# A minibinder against ribosomal protein S3Ae

The surface we are looking at belongs to the 30S ribosomal protein S3Ae. The binder covered a patch where a helix, the edge of a sheet and neighbouring loops met, with nonpolar side chains and exposed backbone set among lysines and arginines.

The target's sequence: MVKKLKGKTWYNLVAPKMFDSKVLGKTPAGDSDTIIGRTVEVSIINLLNNPSKYYLKFKFKGVKIEETKVITEFAGLVCLRDYISRMVRHGVRRIDTVQDLTTEDKKKVRVKTLTLISKRARKEVEVTMRKFIKDGIKERVESMKLDDFLSKLLDDSLKRELLTKGNKIYPIRAFEVIKIERLD

The starting minibinder, 72 residues long: GEEEEEARVEALRAELLALLEENIAQFSEDHNLFFHYQYIGVQSADTLEQLERHEEAIEEEYEDVLEEIAEQ

Here is the predicted structure of the unmutated complex.
Amino acid sequence: MVKKLKGKTWYNLVAPKMFDSKVLGKTPAGDSDTIIGRTVEVSIINLLNNPSKYYLKFKFKGVKIEETKVITEFAGLVCLRDYISRMVRHGVRRIDTVQDLTTEDKKKVRVKTLTLISKRARKEVEVTMRKFIKDGIKERVESMKLDDFLSKLLDDSLKRELLTKGNKIYPIRAFEVIKIERLD
Amino acid sequence: GEEEEEARVEALRAELLALLEENIAQFSEDHNLFFHYQYIGVQSADTLEQLERHEEAIEEEYEDVLEEIAEQ
Repeated sequence: MVKKLKGKTWYNLVAPKMFDSKVLGKTPAGDSDTIIGRTVEVSIINLLNNPSKYYLKFKFKGVKIEETKVITEFAGLVCLRDYISRMVRHGVRRIDTVQDLTTEDKKKVRVKTLTLISKRARKEVEVTMRKFIKDGIKERVESMKLDDFLSKLLDDSLKRELLTKGNKIYPIRAFEVIKIERLD
Repeated sequence: GEEEEEARVEALRAELLALLEENIAQFSEDHNLFFHYQYIGVQSADTLEQLERHEEAIEEEYEDVLEEIAEQ
């Protein structure tokens, strides 16, 4: 009798092309169909070798098998909770935005951001800042492919662009995209 | 005039950048992160008022640092 339990094949989970198709890990499976839909959570340090972003984790979902490779797609991004709680100290006002948006390449995402300003800021400043952040995120997500937006987030150009303009409204104590969820 | 105002802006910018450079890496990771955010704002500020707002934010954070030292 063929030992199908021992006939499992090791598959490499590979990141999307924007991450140079890096191997995320290996998984054994006896039937390749059982791999589709599996998710893996990877610290950004391991993916980009960038320790300054230790607080980000990515989720990737297996969507296709090519030989012994499992091709993955971006499924989500999350900031570590401990990093967020250290930023939100007394004396700051937290400004959250949550938006369901569609990228240029028709990917549906929910984007959550966190912006901190001093509690000394007037309420009208908070209202203005929230609208600025919402509009800025919406404009960029809707005008870019998902992978391009993720690259802009990871290379800090998104943060620098928003800070440069937002600081003219009021000094920003911190800004992060704290969660992205695929909705499709 | 306009040249004198620009000189005042550049003088305050240089002062704030020097202050931030002296303080970055001398405190906890959380305080250093905040000072880096203000560094970005000081570099890109256009007006004296914008720089003065960043100066105020830096002073507020420094007050928090002093409170933490006093609590040890």

The binder met this patch with its second and third helices and nearby loops. Every structure here came from a model, and every effect on binding was predicted from those structures, not measured. Each mutant was built on the running best, and its swaps were carried forward only where I say so.

## The first helix

We began with p.Glu22Arg, at a glutamate that had no lasting contact with the target. The binder with this swap was predicted to outbind the starting design and became the running best. Arginine found no steady partner either, although binder Phe34 gained packing against target Val92, Leu116 and Ala174, and some contacts elsewhere disappeared. Nothing at position 22 itself explained the gain.

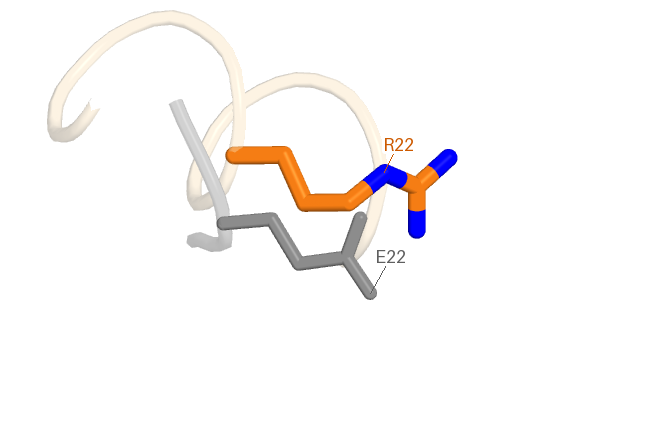
The p.Glu22Arg swap, with the old side chain gray and the new one orange; target residues, blue in close-ups, were too distant to draw. Throughout, dashed lines are the polar contacts of just the one model drawn; the discussion ignores those that don't recur across predictions.

## Along the target's helix and sheet edge

Next came p.Tyr37Gln, in the second helix. The tyrosine lay against target Lys159, Leu163, Arg173 and Ala174, and hydrogen-bonded to Lys159, Glu176 and the backbone of Phe175. With glutamine in place, predicted binding fell sharply. The binder could not be placed reliably, which suggested that it had depended on the tyrosine's combined packing and hydrogen bonding.

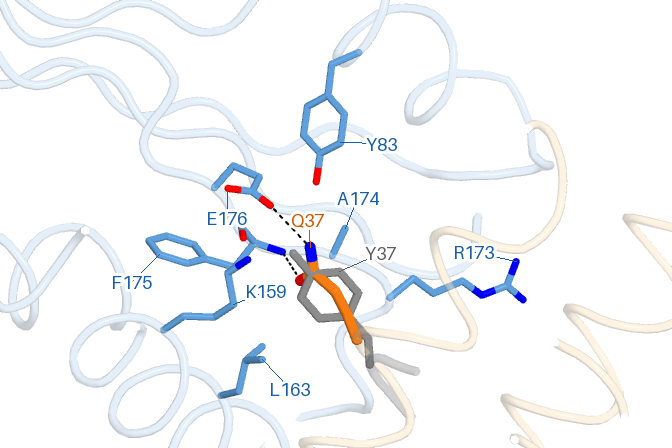
The p.Tyr37Gln swap among target residues including Lys159, Leu163, Phe175 and Glu176.

In the third helix, p.Ala57Ser added a hydroxyl to an alanine resting on target Pro171. Engineered into the running best, it roughly preserved modelled binding. Serine still touched the proline, and its hydroxyl apparently had little to offer that nonpolar ring.

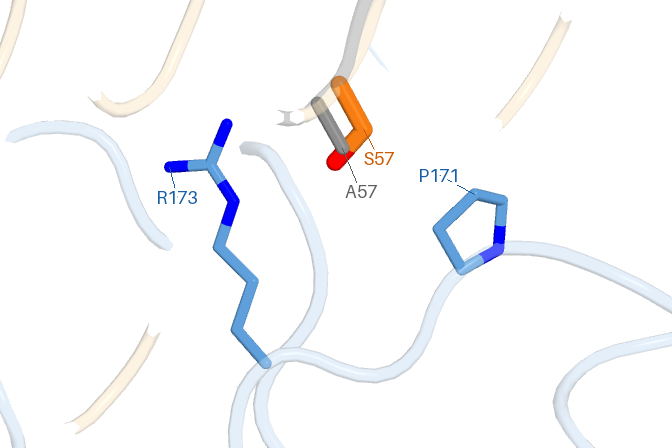
The p.Ala57Ser swap beside target Pro171 and Arg173.

A turn away, p.Arg53Leu replaced an arginine that hydrogen-bonded to the backbone of target Lys168. Computed binding strength for this mutant seemed level with the running best. Leucine leaned on target Pro171 instead, perhaps trading a polar contact for packing of similar worth.

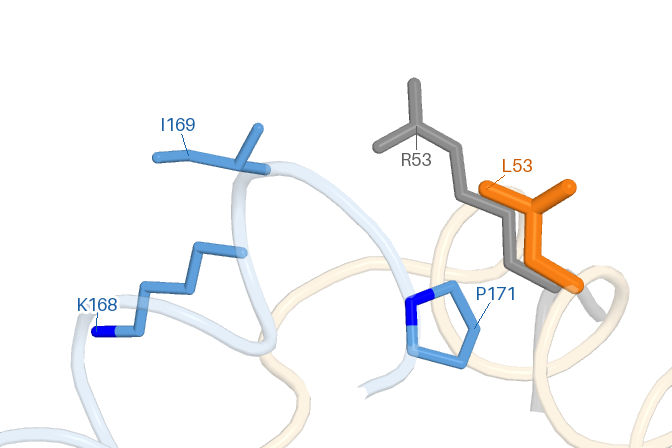
The p.Arg53Leu swap near target Lys168, Ile169 and Pro171.

Back in the second helix, p.Gly41Met put a long side chain where glycine had just grazed target Asn167. This binder was predicted to underperform the running best by a wide margin. No dependable arrangement emerged, and my inference is that the helix lay too close to the target to admit methionine.

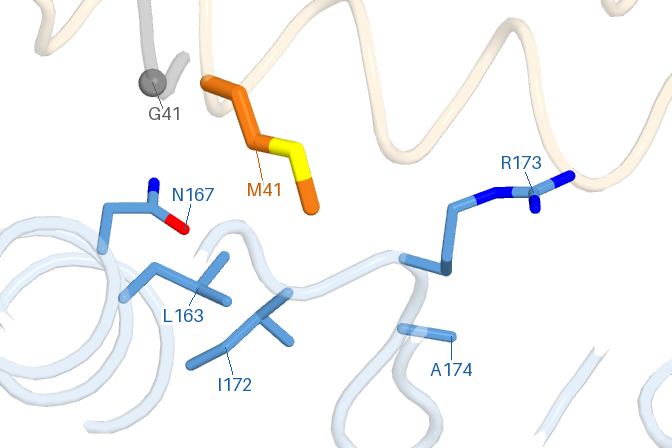
The p.Gly41Met swap with target residues including Leu163, Asn167 and Ile172.

With p.Tyr37Glu, we returned to the tyrosine that reached from target Lys159 and Leu163 to the sheet edge. With glutamate in place, predicted binding fell. The new residue formed a salt bridge with target Lys159 and touched Ala174, but sat near the similarly charged Glu176. The bridge probably could not repay that repulsion and the missing ring.

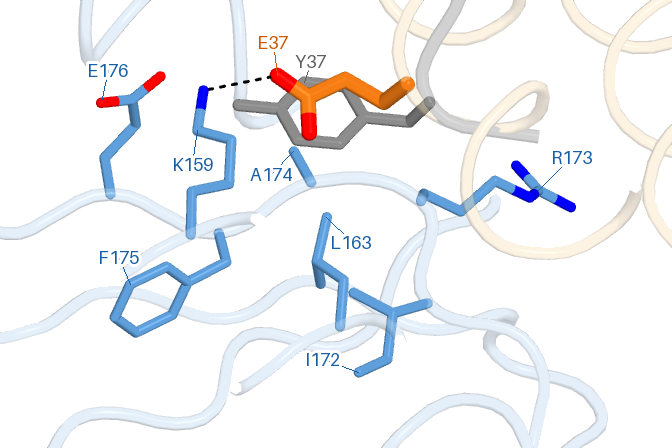
The p.Tyr37Glu swap with target residues including Lys159, Ala174 and Glu176.

Then p.Gln50Gly removed a third-helix side chain that only brushed target Lys168. The swap greatly loosened modelled binding, leaving no trustworthy complex. So faint a contact hardly explained the loss; glycine's flexibility may have destabilized the helix.

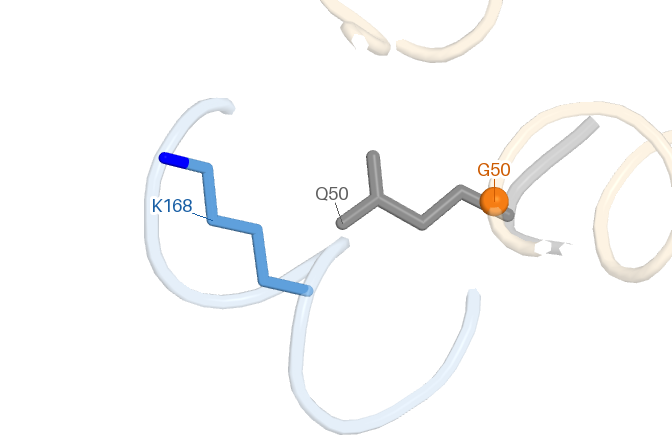
The p.Gln50Gly swap beside target Lys168.

## Around the target's Arg89 loop and Arg173

The mutant p.Phe34Tyr + p.Glu68Tyr changed both contacting helices. Binder Phe34 had nestled against target Arg89, Val92, Leu116, Arg173 and Ala174, while binder Glu68 formed a salt bridge with Arg89. Predicted binding strength seemed higher than for the running best, and both swaps were carried forward.

Binder Tyr34 kept most of the ring's packing and added hydrogen bonds to the backbone of target Met87 and Arg89, something phenylalanine, lacking a hydroxyl, could not do. Binder Tyr68 settled against target His90. Either swap, or both, could have supplied the gain.

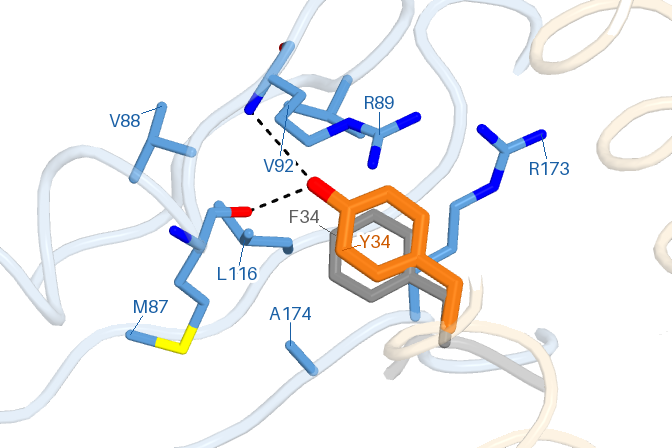
The p.Phe34Tyr swap among target residues including Met87, Arg89, Val92 and Leu116.

Another pair was p.Tyr37Phe + p.Glu61Lys. Binder Tyr37 had hydrogen-bonded to target Lys159, Glu176 and the Phe175 backbone, and binder Glu61 had paired with target Arg173. This mutant was expected to fall far short of the running best. It had no convincing placement, so I cannot separate the missing hydroxyl from the likely repulsion between lysine and arginine.

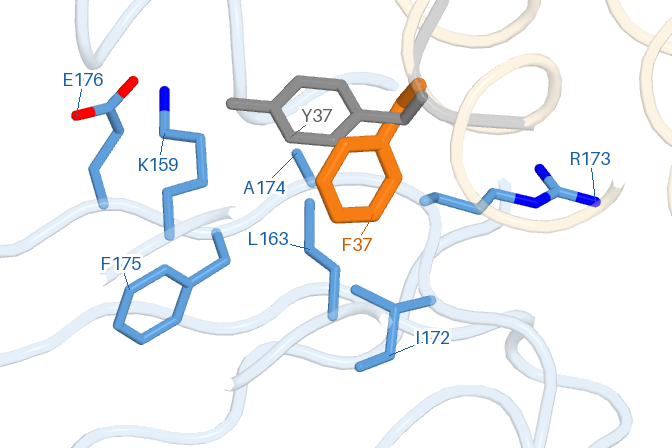
The p.Tyr37Phe swap, overlaid on the earlier design's pose, near target Lys159, Phe175 and Glu176.

## The ends of the second helix and the face of the third

The swap p.Ser44Leu enlarged a serine that sat against target Thr164. With leucine in place, computed binding dropped steeply. The model could not settle on a complex, possibly because this spot had room for only a small side chain.

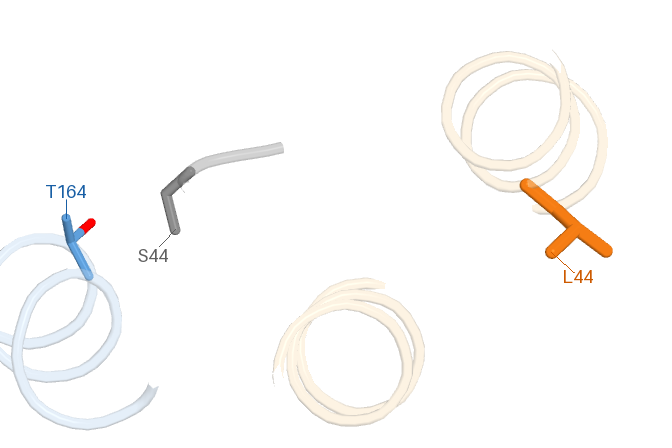
The p.Ser44Leu swap, overlaid on the earlier design's pose, beside target Thr164.

In p.Asp30Tyr + p.Ala57Tyr, the loop aspartate had scarcely reached target Arg89, and the alanine had rested on target Pro171. Engineered into the running best, the pair loosened predicted binding considerably. Binder Tyr30 met target Arg86, and binder Tyr57 met target Pro171 and Arg173, while binder Arg53 lost its hydrogen bond to the target's Lys168 backbone. The added bulk may have disturbed the fit, though neither ring could be singled out.

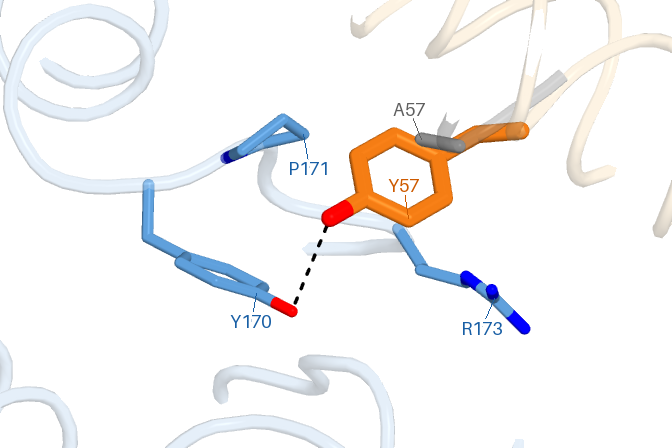
The p.Ala57Tyr swap near target Tyr170, Pro171 and Arg173.

With p.Leu33Asp, a charge replaced a leucine lying against target Met87. Modelled binding strength seemed lower than for the running best. Aspartate held no steady contact, presumably being too short and polar to partner methionine.

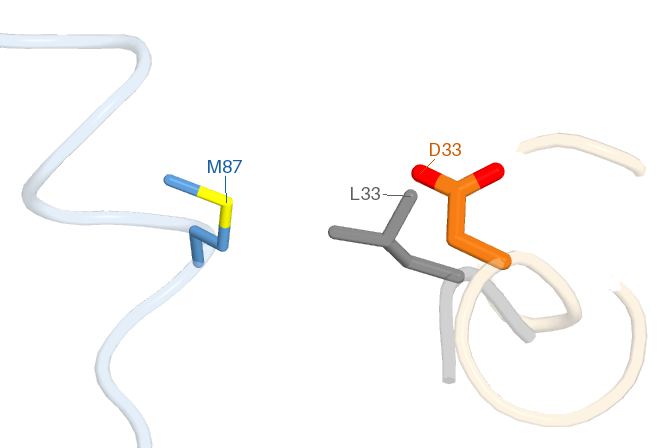
The p.Leu33Asp swap beside target Met87.

The mutant p.Asp46Ile + p.Glu60Phe made two acidic positions nonpolar. Binder Asp46 had formed a salt bridge with target Lys168; binder Glu60 had bridged to target Arg120 and Arg173 and hydrogen-bonded to Ser118. This binder was predicted to bind far more weakly than the running best. No reliable complex emerged, plausibly because charge pairing was lost, although each swap's share remained unknown.

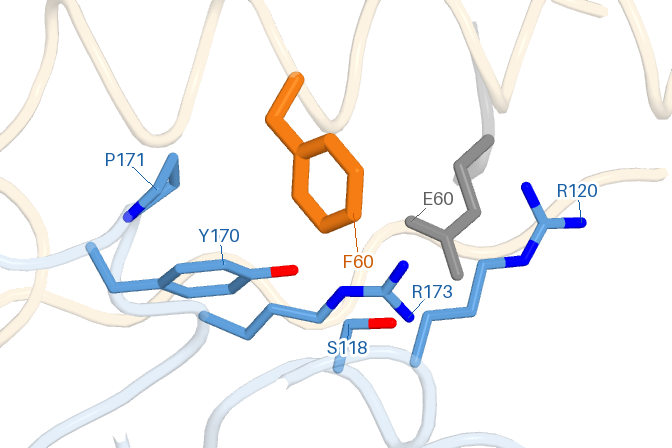
The p.Glu60Phe swap, overlaid on the earlier design's pose, near target Ser118, Arg120 and Arg173.

In the loop before the second helix, p.His31Tyr replaced a histidine that skimmed target Arg89. With tyrosine in place, predicted binding stayed about level. The new ring made the same glancing contact, suggesting that this position contributed little.

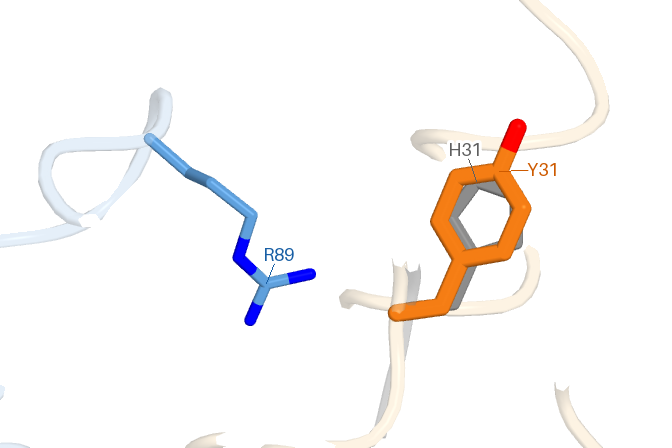
The p.His31Tyr swap beside target Arg89.

Then p.Ala57Ile revisited the alanine on target Pro171. Engineered into the running best, it tightened modelled binding and was carried forward. Isoleucine reached both target Tyr170 and Pro171, and binder Gln38 gained a hydrogen bond to the backbone of target Ile172. A medium-sized nonpolar side chain probably filled space that alanine and serine left open, without tyrosine's bulk.

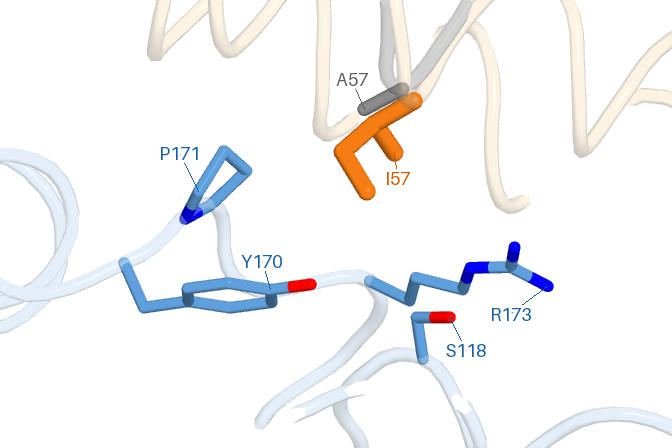
The p.Ala57Ile swap with target Ser118, Tyr170, Pro171 and Arg173.

## The second helix and its adjoining loop

The swap p.Leu33Phe put a ring where leucine touched target Met87. Computed binding strength seemed level with the running best. Phenylalanine spread across target Arg86, Met87 and Arg89, but binder Tyr34 lost packing on target Val92 and Leu116, and binder Glu60 lost its bridge to target Arg173. Gains and losses may have cancelled.

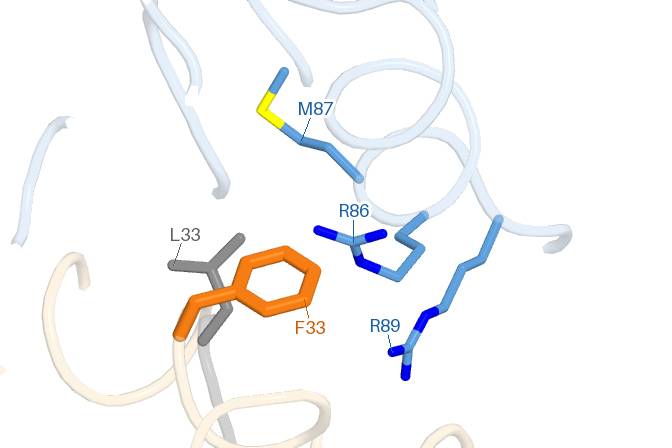
The p.Leu33Phe swap near target Arg86, Met87 and Arg89.

In p.Tyr34Val + p.Gln38Trp, both original residues had hydrogen-bonded to target backbone, the tyrosine at Met87 and the glutamine at Ile172. The tyrosine had also pressed against target Val92, Leu116 and Arg173. This binder was predicted to underperform the running best substantially. Valine retained only target Arg173, tryptophan hardly reached that same residue, and binder Glu60 lost its bonds to target Ser118 and Arg173. Together, the swaps apparently upset the fit across both helices.

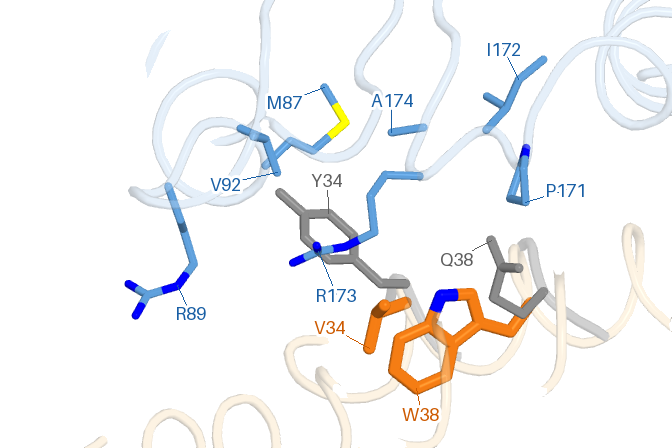
The p.Tyr34Val + p.Gln38Trp swaps with target residues including Met87, Val92, Ile172 and Arg173.

The swap p.Asp46Arg reversed the charge of the loop residue paired with target Lys168. With arginine in place, predicted binding fell. It found no lasting partner, consistent with a useful salt bridge having been lost.

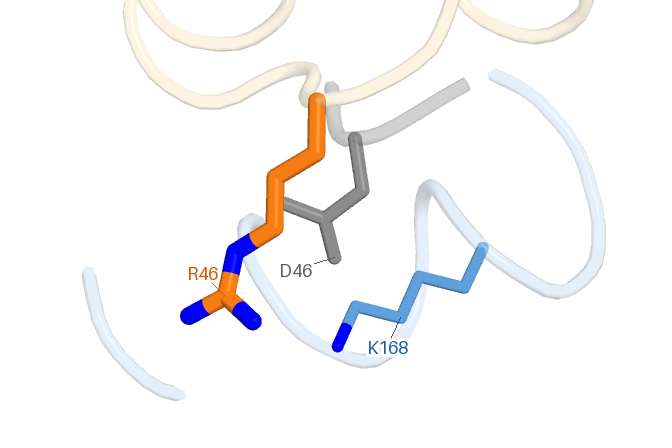
The p.Asp46Arg swap beside target Lys168.

## The whole interface

The best design overall carried p.Glu22Arg + p.Phe34Tyr + p.Ala57Ile + p.Glu68Tyr. It was predicted to bind far better than the start, with a confidently modelled interface.

Its sequence: GEEEEEARVEALRAELLALLERNIAQFSEDHNLYFHYQYIGVQSADTLEQLERHEEIIEEEYEDVLEYIAEQ

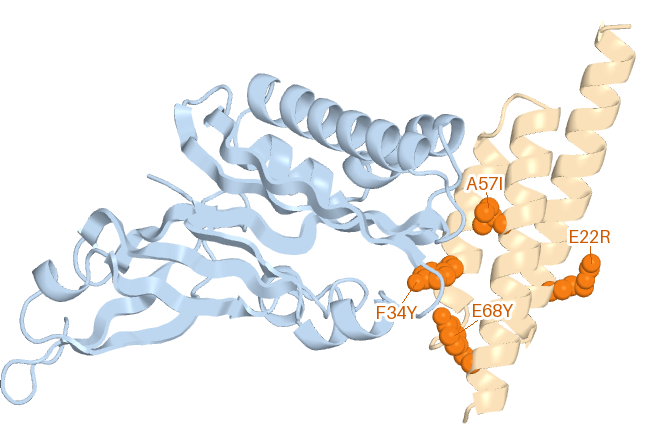
The whole final complex, with the target pale blue, the binder pale orange and side chains that differ from the start as orange spheres.

So what did this target want? On the binder's second helix, the predictions favored tyrosine at 37, spanning the target's helix and sheet edge, and a nonpolar residue at 33 against target Met87. The preferred design also bonded to target backbone through binder Tyr34 and Gln38, though neither was changed alone. On the third helix, the predictions favored isoleucine at 57 against target Tyr170 and Pro171. Binder Tyr68 was only tested alongside Tyr34, and the benefit of binder Arg22 remained unexplained.

Around that packing, the models favored an acid at binder position 46 for target Lys168, and the best design kept acids at 60, 61 and 64 facing target Arg120 or Arg173. They argued against trading binder Tyr37 for glutamine or glutamate, adding bulk at 41 or 44, putting glycine at 50 or aspartate at 33, and bringing a positive charge to 46.